User: The target is ACP phosphodiesterase from Lewinellaceae, and the binder is a 63-residue minibinder.
Target sequence: MNFLAHMLLSCESDTLVTGNFLGDLLRNSEIAALPEPVQIGVQLHRKIDMFTDSHPRVKQSSRLLYDRHGKYAPVLVDVYYDFFLSRHWSRFHPESLEEFSEKIYQQLLAFLDVMPERTQRQLKAMIEDDWLMNYATYDGMETTIRRMSRRVSKPVQLQGAVESLKLFEPRLEADFLAFFPEIMEYVRRECAC
Starting binder: MDEDERKDYEELKQDALDYLEDLEENDDDDDLIDDVRELLEVAKEKKGNVSAIRQIFIIIFSS

Here is the predicted structure of the unmutated complex.
């Protein structure tokens, strides 16, 4: 799963939101320098990814994509699950997606000073280009995939990601809808949220 | 880590290494070069963590 799902799975805590954003983007020494509540969010990020990657429904989604997309198949599942989360947003959260995204950006900006300079630049880029909303539409996803395709080693394997989303949509959506309530319950227990 | 996951890890990392080389060859923005370089150092510490390299990949190539 990508940034939107990780932000939702942060128990509405500004420190867990921040740690979950920083996720696997930091060196071990940089993690150790964070405030302890933010370090808990970094560990939460890892737990979310371990639960997700081991889940049989997530693996099933990835297998649908492997023939066409190869090494990019798990990347596309991460992107697609944020798309399905956006499509079903009102099932999982009472605020609108737009209100939630703005709240998350403000929470992250409040912790800007604990981030390495590179991560501050990454956050500013994420906010400027509205990454939490990027995968909410076919057009937003197509734009992002096209940008990435200009820079990767196997553009053909990344191209057509929106075609594959549409082709496999009922199966990918069923996998997401079976999976996501389970990880929400897992996080609720792990974080007592 | 199974052999398919190891291959996927190394191939995504290689995409980022190739991109860094292109940025350096074209004398691109110093901050972008430094940021990609730093994220690749993070990837070295996360060796074998496939979800970590996917997140680093998405950050680098979505910029």
């Amino acid at each position: 799963m990508n940034f939107l799902a990780h932000m939702l799975l942060s128990c509405e805590s500004d420190t867990l939101v921040t740690g979950n954003f920083l996720g696997d983007l930091l060196r071990n020494s940089e993690i150790a320098a964070l405030p302890e509540p933010v370090q808990i969010g970094v560990q939460l990020h890892r737990k979310i990814d371990m639960f997700t990657d081991s889940h049989p429904r997530v693996k099933q989604s990835s297998r649908l994509l492997y023939d066409r997309h190869g090494k990019y198949a798990p990347v596309l599942v991460d992107v697609y699950y944020d798309f399905f989360l956006s499509r079903h947003w009102s099932r999982f959260h009472p605020e609108s997606l737009e209100e939630f995204s703005e709240k998350i950006y403000q929470q992250l900006l409040a912790f800007l000073d604990v981030m390495p300079e590179r991560t501050q630049r990454q956050l500013k880029a994420m906010i400027e280009d509205d990454w939490l909303m990027n995968y909410a539409t076919y057009d937003g996803m197509e734009t992002t995939i096209r940008r990435m395709s200009r820079r990767v080693s196997k553009p053909v394997q990344l191209q057509g990601a929106v075609e594959s989303l549409k082709l496999f949509e009922p199966r990918l959506e069923a996998d997401f809808l079976a999976f996501f309530p389970e990880i929400m319950e897992y996080v609720r227990r792990e974080c007592a949220c | 880590m199974d052999e398919d996951e190891r291959k996927d890890y190394e191939e995504l990392k290689q995409d980022a290494l190739d991109y860094l080389e292109d940025l350096e060859e074209n004398d691109d923005d110093d901050d972008l070069i430094d940021d990609v370089r730093e994220l690749l150092e993070v990837a070295k510490e996360k060796k074998g963590n496939v979800s970590a390299i996917r997140q680093i990949f998405i950050i680098i190539f979505s910029s």
The structures are predicted, and every statement about binding is computed from them, not measured. The first design carries two mutations, glutamate 41 to glycine and phenylalanine 57 to tyrosine. In the starting binder, Glu41 on helix 2 only grazes target Arg27, while Phe57 on helix 3 packs against target Tyr72, Val75, Met148 and Val152. How does it compare with the start?

Reply: It is expected to be a much weaker binder, so the starting design remains the current lead. The prediction no longer settles on a placement, leaving no new contacts to read. One possible reason is that tyrosine brings a polar hydroxyl to a largely nonpolar patch, but the glycine came with it and may share the blame.

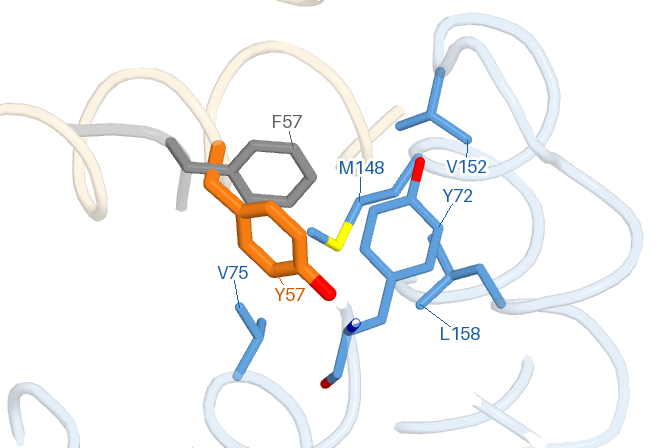
Phenylalanine 57 to tyrosine, laid onto the earlier design's pose, with the old side chain gray, the new one orange, and target residues including Tyr72, Val75, Met148 and Val152 blue. The close-ups each come from a single predicted structure, whose polar contacts are dashed; the discussion ignores those that don't recur across predictions.

User: Next, leucine 12 to methionine with aspartate 31 to tryptophan. Leu12 on helix 1 packs on target Lys71, Tyr72 and Val75; Asp31 on helix 2 lies against target Arg121.

Reply: This pair is expected to reduce affinity, and the current lead stays. Met12 keeps only Tyr72, while Trp31 still packs on Arg121. Binder Glu11 gains a salt bridge with Lys71, but Ser51 loses its hydrogen bond to target Asp49 and Ser62 its packing on Trp131. The thinner nonpolar contact at position 12 may contribute, though the two mutations aren't separated.

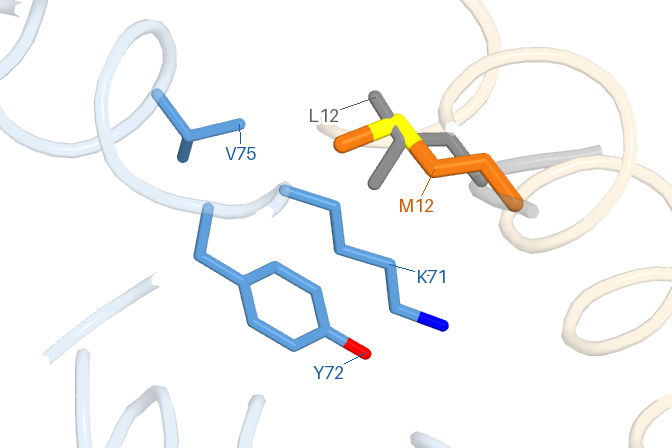
Leucine 12 to methionine, beside target Lys71, Tyr72 and Val75.

User: What about aspartate 35 to leucine and phenylalanine 61 to tryptophan? Asp35 on helix 2 packs on target Arg118 and forms a salt bridge with Arg121. Phe61, near the end of helix 3, packs on target Met148, Arg151 and Val152.

Reply: Predicted binding is much weaker, and the lead is unchanged. No reliable placement emerges, so the contacts can't say which mutation matters more. Tryptophan's extra bulk at 61 may be hard to accommodate.

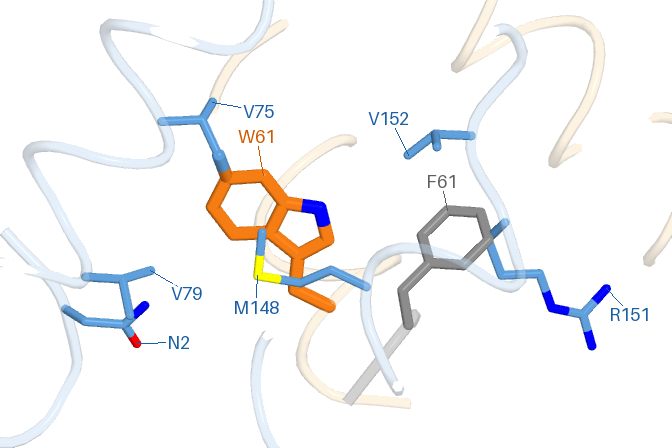
Phenylalanine 61 to tryptophan, with target residues including Met148, Arg151 and Val152.

User: Now glutamate 38 to histidine and isoleucine 59 to leucine. Glu38 on helix 2 makes salt bridges with target Arg27 and Arg118, though it sits near the target's like-charged Glu30. Ile59 on helix 3 packs on target Phe3, Leu25, Gln122 and Trp131.

Reply: The design is expected to be a weaker binder than the current lead, which stays. His38 still packs on Arg118 but has no salt bridge; binder Glu41 picks one up with Arg27 instead. Leu59 keeps Leu25, Gln122 and Trp131 but loses Phe3, and Ser62 again loses Trp131. The lost nonpolar contact with Phe3 may be part of the cost, but the pair hides each share.

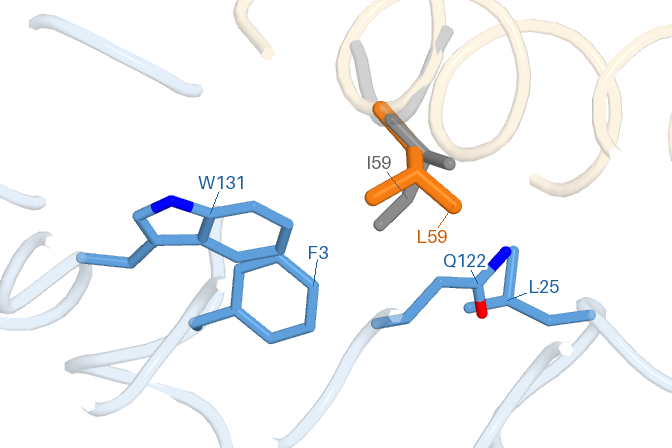
Isoleucine 59 to leucine, near target Phe3, Leu25, Gln122 and Trp131.

User: Then lysine 46 to arginine and glutamine 55 to histidine. The Lys46 side chain, on helix 2, packs on target Asp24 and hydrogen-bonds to the backbone of Leu26. Gln55, on helix 3, hydrogen-bonds to His45 and the backbone of Asp24, and packs on Leu25.

Reply: Predicted binding is stronger, so both mutations carry forward in a new current lead. Arg46 hydrogen-bonds to the backbone of Gly23 and Leu26 and to Asn28, despite sitting near the target's own Arg46. His55 hydrogen-bonds to the backbone of Met1 and to Asp24, which it also packs against. Arginine's greater hydrogen-bonding capacity probably helps, but the contribution of each mutation is unresolved. Ser51 also now hydrogen-bonds to Asp53 rather than Asp49.

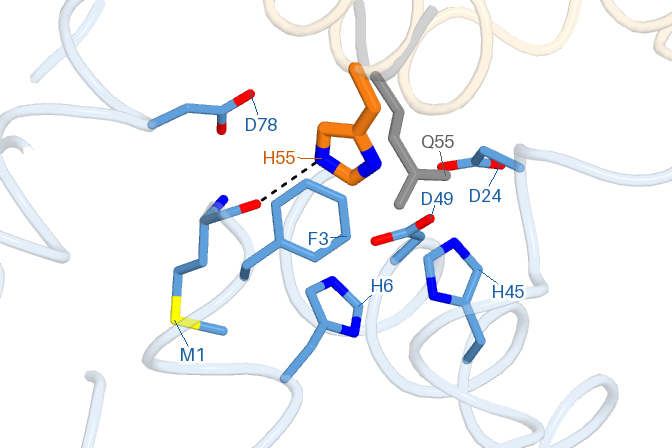
Glutamine 55 to histidine, among target residues including Met1, Asp24 and His45.

User: On that lead, serine 51 to methionine and phenylalanine 57 to histidine. Ser51, on helix 3, packs on target Asp49 and hydrogen-bonds to Asp53; Phe57 still packs on Tyr72, Val75, Met148 and Val152.

Reply: This is expected to reduce affinity sharply, and the current lead stays. The predicted complex loses its definite arrangement. Both swaps look mismatched in polarity: methionine's side chain cannot match serine's hydrogen bonding to an aspartate, and histidine is more polar than the patch around 57.

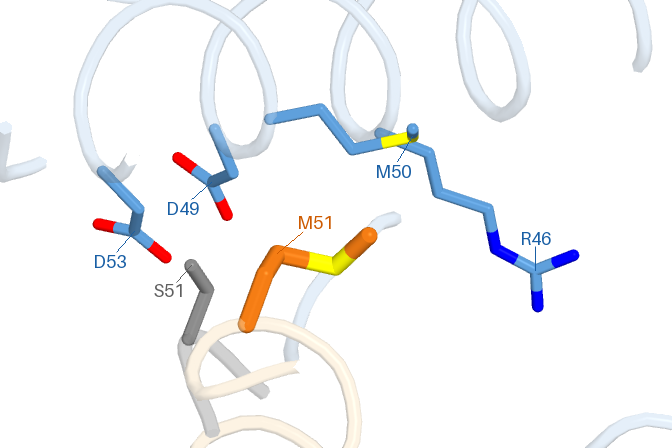
Serine 51 to methionine, near target Asp49 and Asp53.

User: How about aspartate 4 to glutamine and phenylalanine 61 to methionine? Asp4, on helix 1, hardly meets target Tyr66. Phe61 packs on Met148, Arg151 and Val152, and its backbone hydrogen-bonds to Arg151.

Reply: The pair is expected to enhance affinity and becomes the current lead. Gln4 now packs on Tyr66 and hydrogen-bonds to it, while Met61 preserves every contact phenylalanine had. The new contact at position 4 is the likelier source of the gain, though the mutations were not tested apart.

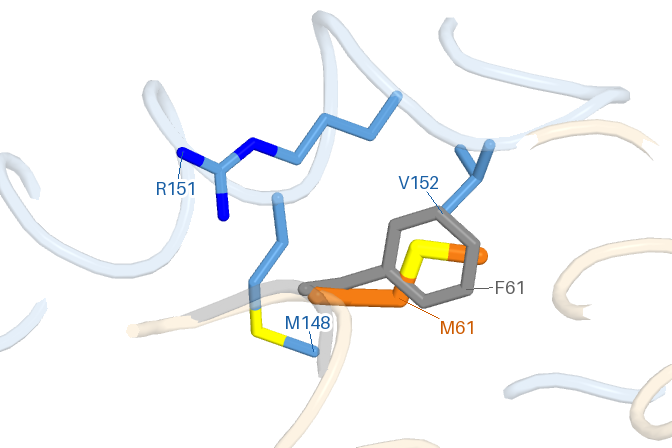
Phenylalanine 61 to methionine, beside target Met148, Arg151 and Val152.

User: Next come glutamate 45 to phenylalanine and isoleucine 58 to methionine. Glu45, on helix 2, packs on target Arg27 and Asn28, and its side chain hydrogen-bonds to the backbone of Asn28. Ile58, on helix 3, packs on target Val75.

Reply: A much weaker binder is expected, and the lead holds. Again the binder has no dependable position on the target. Phenylalanine gives up both the negative charge near Arg27 and the side-chain hydrogen bond, a plausible cause, but Met58 may matter too.

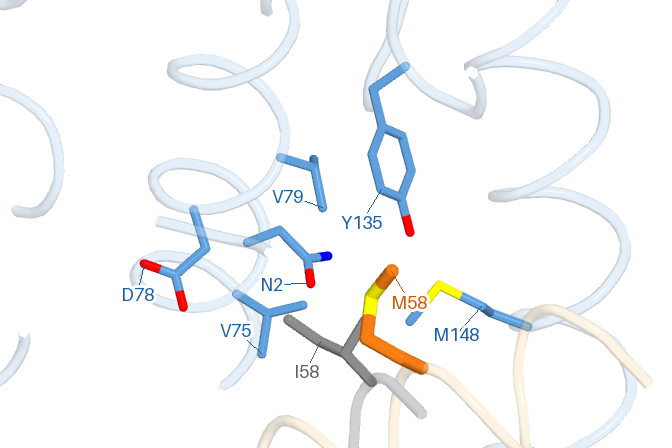
Isoleucine 58 to methionine, laid onto the earlier design's pose, with target residues including Val75 and Met148.

User: And aspartate 35 to phenylalanine with alanine 52 to leucine? In the lead, Asp35 has a salt bridge with target Arg121, and Ala52 on helix 3 makes only slight contact with target Asp24.

Reply: Predicted binding is about the same, so neither mutation is adopted. Phe35 trades the salt bridge for packing on Gln122, and Leu52 packs on Asp24. Binder Asp31 takes up a salt bridge with Arg121, which may offset the charge lost at 35.

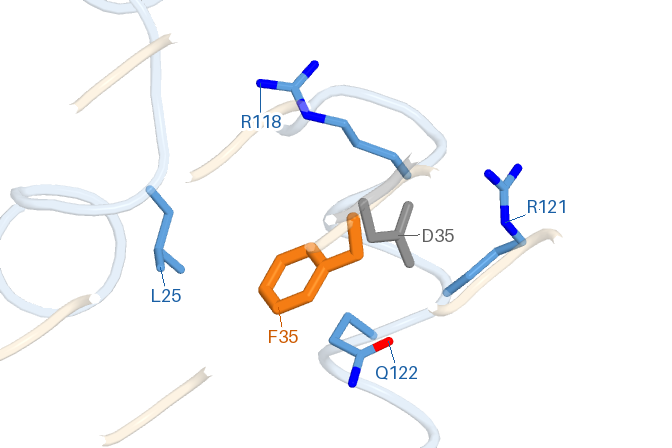
Aspartate 35 to phenylalanine, with target residues including Arg121 and Gln122.

User: Consider arginine 54 to lysine and serine 63 to glutamine. Arg54, on helix 3, forms salt bridges with target Asp53 and Asp78 and packs on Pro74, Val75 and Asp78. The backbone of Ser63, in the terminal loop, hydrogen-bonds to Arg151.

Reply: No real change in affinity is expected, and the current lead stays. Lys54 retains all those contacts, as its matching positive charge would suggest. Gln63 loses the backbone hydrogen bond but packs on Trp131.

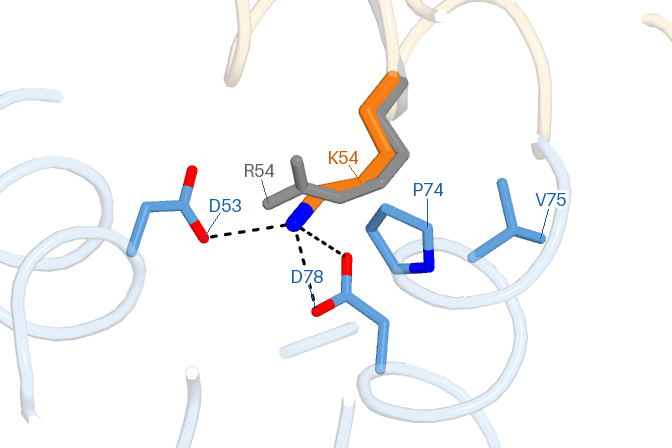
Arginine 54 to lysine, near target Asp53, Pro74, Val75 and Asp78.

User: Now aspartate 15 to asparagine and glutamate 41 to lysine. Asp15, on helix 1, has a salt bridge with target Lys71, hydrogen bonds to Tyr72 and Ser153, and packing on Ser153. Glu41 packs on target Arg27.

Reply: Predicted binding is far weaker, and the lead is kept. The pose is lost. Charge offers a likely reason: asparagine cannot form the salt bridge with Lys71, and Lys41 would put a positive charge near Arg27. The pair doesn't reveal which matters more.

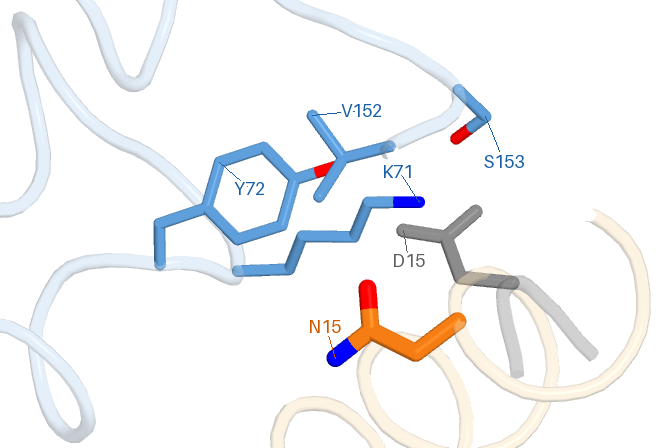
Aspartate 15 to asparagine, laid onto the earlier design's pose, with target Lys71, Tyr72, Val152 and Ser153.

User: What if aspartate 15 becomes glutamate, alongside glutamate 38 to serine? Asp15 has the contacts just described; Glu38 has a salt bridge with Arg27 and packs on Arg118.

Reply: The design is expected to bind about as well as the current lead, which stays. Glu15 keeps the salt bridge and hydrogen bonds and adds packing on Tyr72 and Val152, consistent with its retained negative charge. Ser38 keeps Arg118 but loses the salt bridge with Arg27.

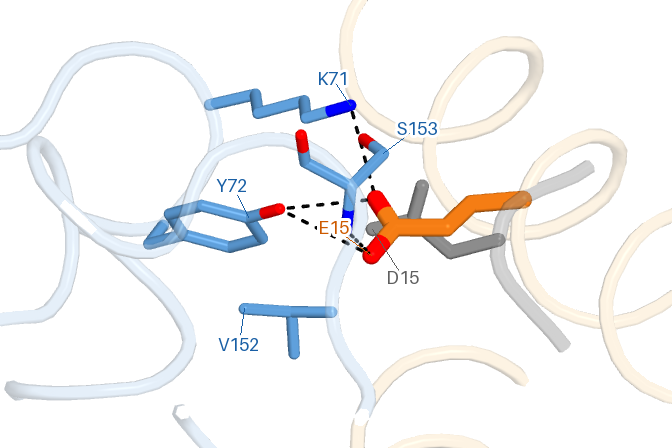
Aspartate 15 to glutamate, beside target Lys71, Tyr72, Val152 and Ser153.

User: Next, leucine 12 to tryptophan and serine 62 to aspartate. Leu12 packs on Lys71, Tyr72 and Val75. Ser62, on helix 3, packs on target Met148, and its backbone hydrogen-bonds to Arg147.

Reply: It is expected to be a much weaker binder, so the lead doesn't change. Trp12 keeps its packing and even adds a side-chain hydrogen bond to the backbone of Lys71; Asp62 packs on Arg147 but loses the earlier contacts. The whole binder shifts, costing Gln4 its hydrogen bond to Tyr66, Glu11 its salt bridge with Lys71 and Asp15 its hydrogen bond to Tyr72. Tryptophan's size may drive the shift, but Asp62 could also be responsible.

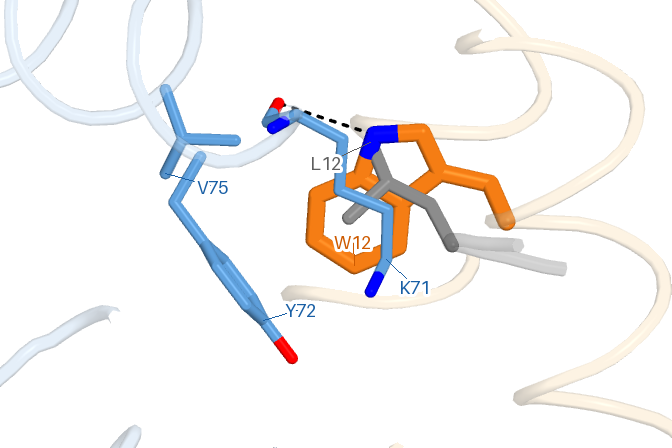
Leucine 12 to tryptophan, near target Lys71, Tyr72 and Val75.

User: Then aspartate 31 to tyrosine and valine 50 to phenylalanine. Asp31 packs on target Arg121, and Val50, at the start of helix 3, has no steady target contact.

Reply: Predicted binding is stronger, and both mutations enter the new current lead. Tyr31 still packs on Arg121, while Phe50 gains packing on Pro74. That added nonpolar contact may help, though Tyr31 could contribute as well. The gain comes despite the loss of Gln4's hydrogen bond to Tyr66 and Glu11's salt bridge with Lys71.

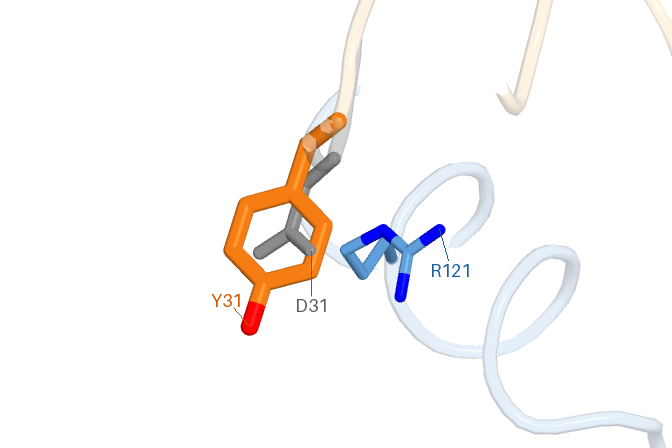
Aspartate 31 to tyrosine, beside target Arg121.

User: And alanine 52 to asparagine with serine 63 to glutamate? Ala52 barely reaches Asp24, and Ser63's backbone hydrogen-bonds to Arg151.

Reply: Affinity is predicted to be essentially unchanged, so the current lead stays. Asn52 hydrogen-bonds to both the side chain and backbone of Asp24. Glu63 hydrogen-bonds to and packs on Trp131, but sits near the like-charged Asp129 and loses the Arg151 bond. Binder Glu45 and Arg46 also lose contacts with Asn28, which may cancel the gains.

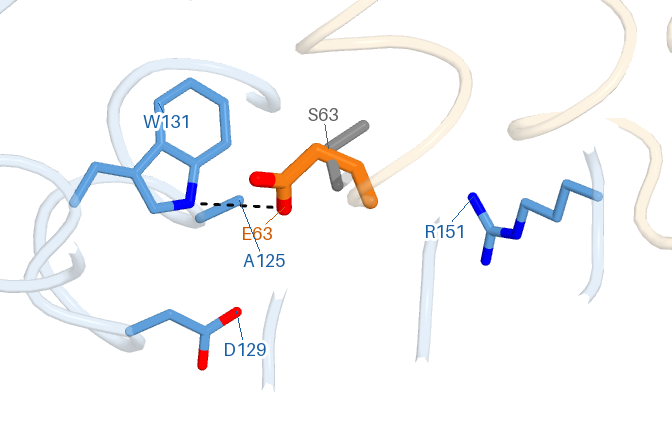
Serine 63 to glutamate, with target residues including Asp129, Trp131 and Arg151.

User: Which design is the overall best, and what does it carry?

Reply: The best is the lead with tyrosine 31 and phenylalanine 50, which also carries glutamine 4, arginine 46, histidine 55 and methionine 61. It is expected to be a much stronger binder than the starting design.
Final binder: MDEQERKDYEELKQDALDYLEDLEENDDDDYLIDDVRELLEVAKERKGNFSAIRHIFIIIMSS

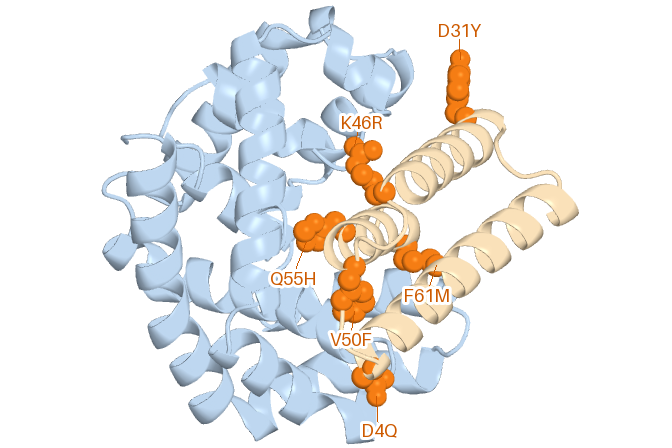
The whole final complex, with the target pale blue, the binder pale orange, and the side chains that differ from the start shown as orange spheres.

User: What does this target want from a binder?

Reply: The predictions favor a nonpolar core on helices 1 and 3 framed by matched charges. Leu12, Phe57, Ile58 and Ile59 serve that core, and every replacement tried there belongs to a pair with a predicted loss of affinity. Position 61 accepts methionine, whereas tryptophan appears in a pair predicted to bind far less well.

Around the core, position 15 favors an acid facing Lys71, and 54 a base facing Asp53 and Asp78; either acid or either base seems to do. Glu45 and Ser51 look worth keeping for their polar contacts. Arg46 and His55 suit the stretch from Gly23 to Asn28 and the nearby Met1, while Gln4 suits Tyr66. Aromatics at 31 and 50 can pack on Arg121 and Pro74, though their separate value is unknown.

Positions 52 and 63 look tolerant. So may 35 and 38, where losing the acid is predicted to be neutral in one pair but accompanies a predicted drop in affinity in another. The main things to avoid are polar swaps at 57, extra bulk at 12 or 61, and positive charge at 41 near Arg27. Because the mutations came in pairs, these remain cautious inferences.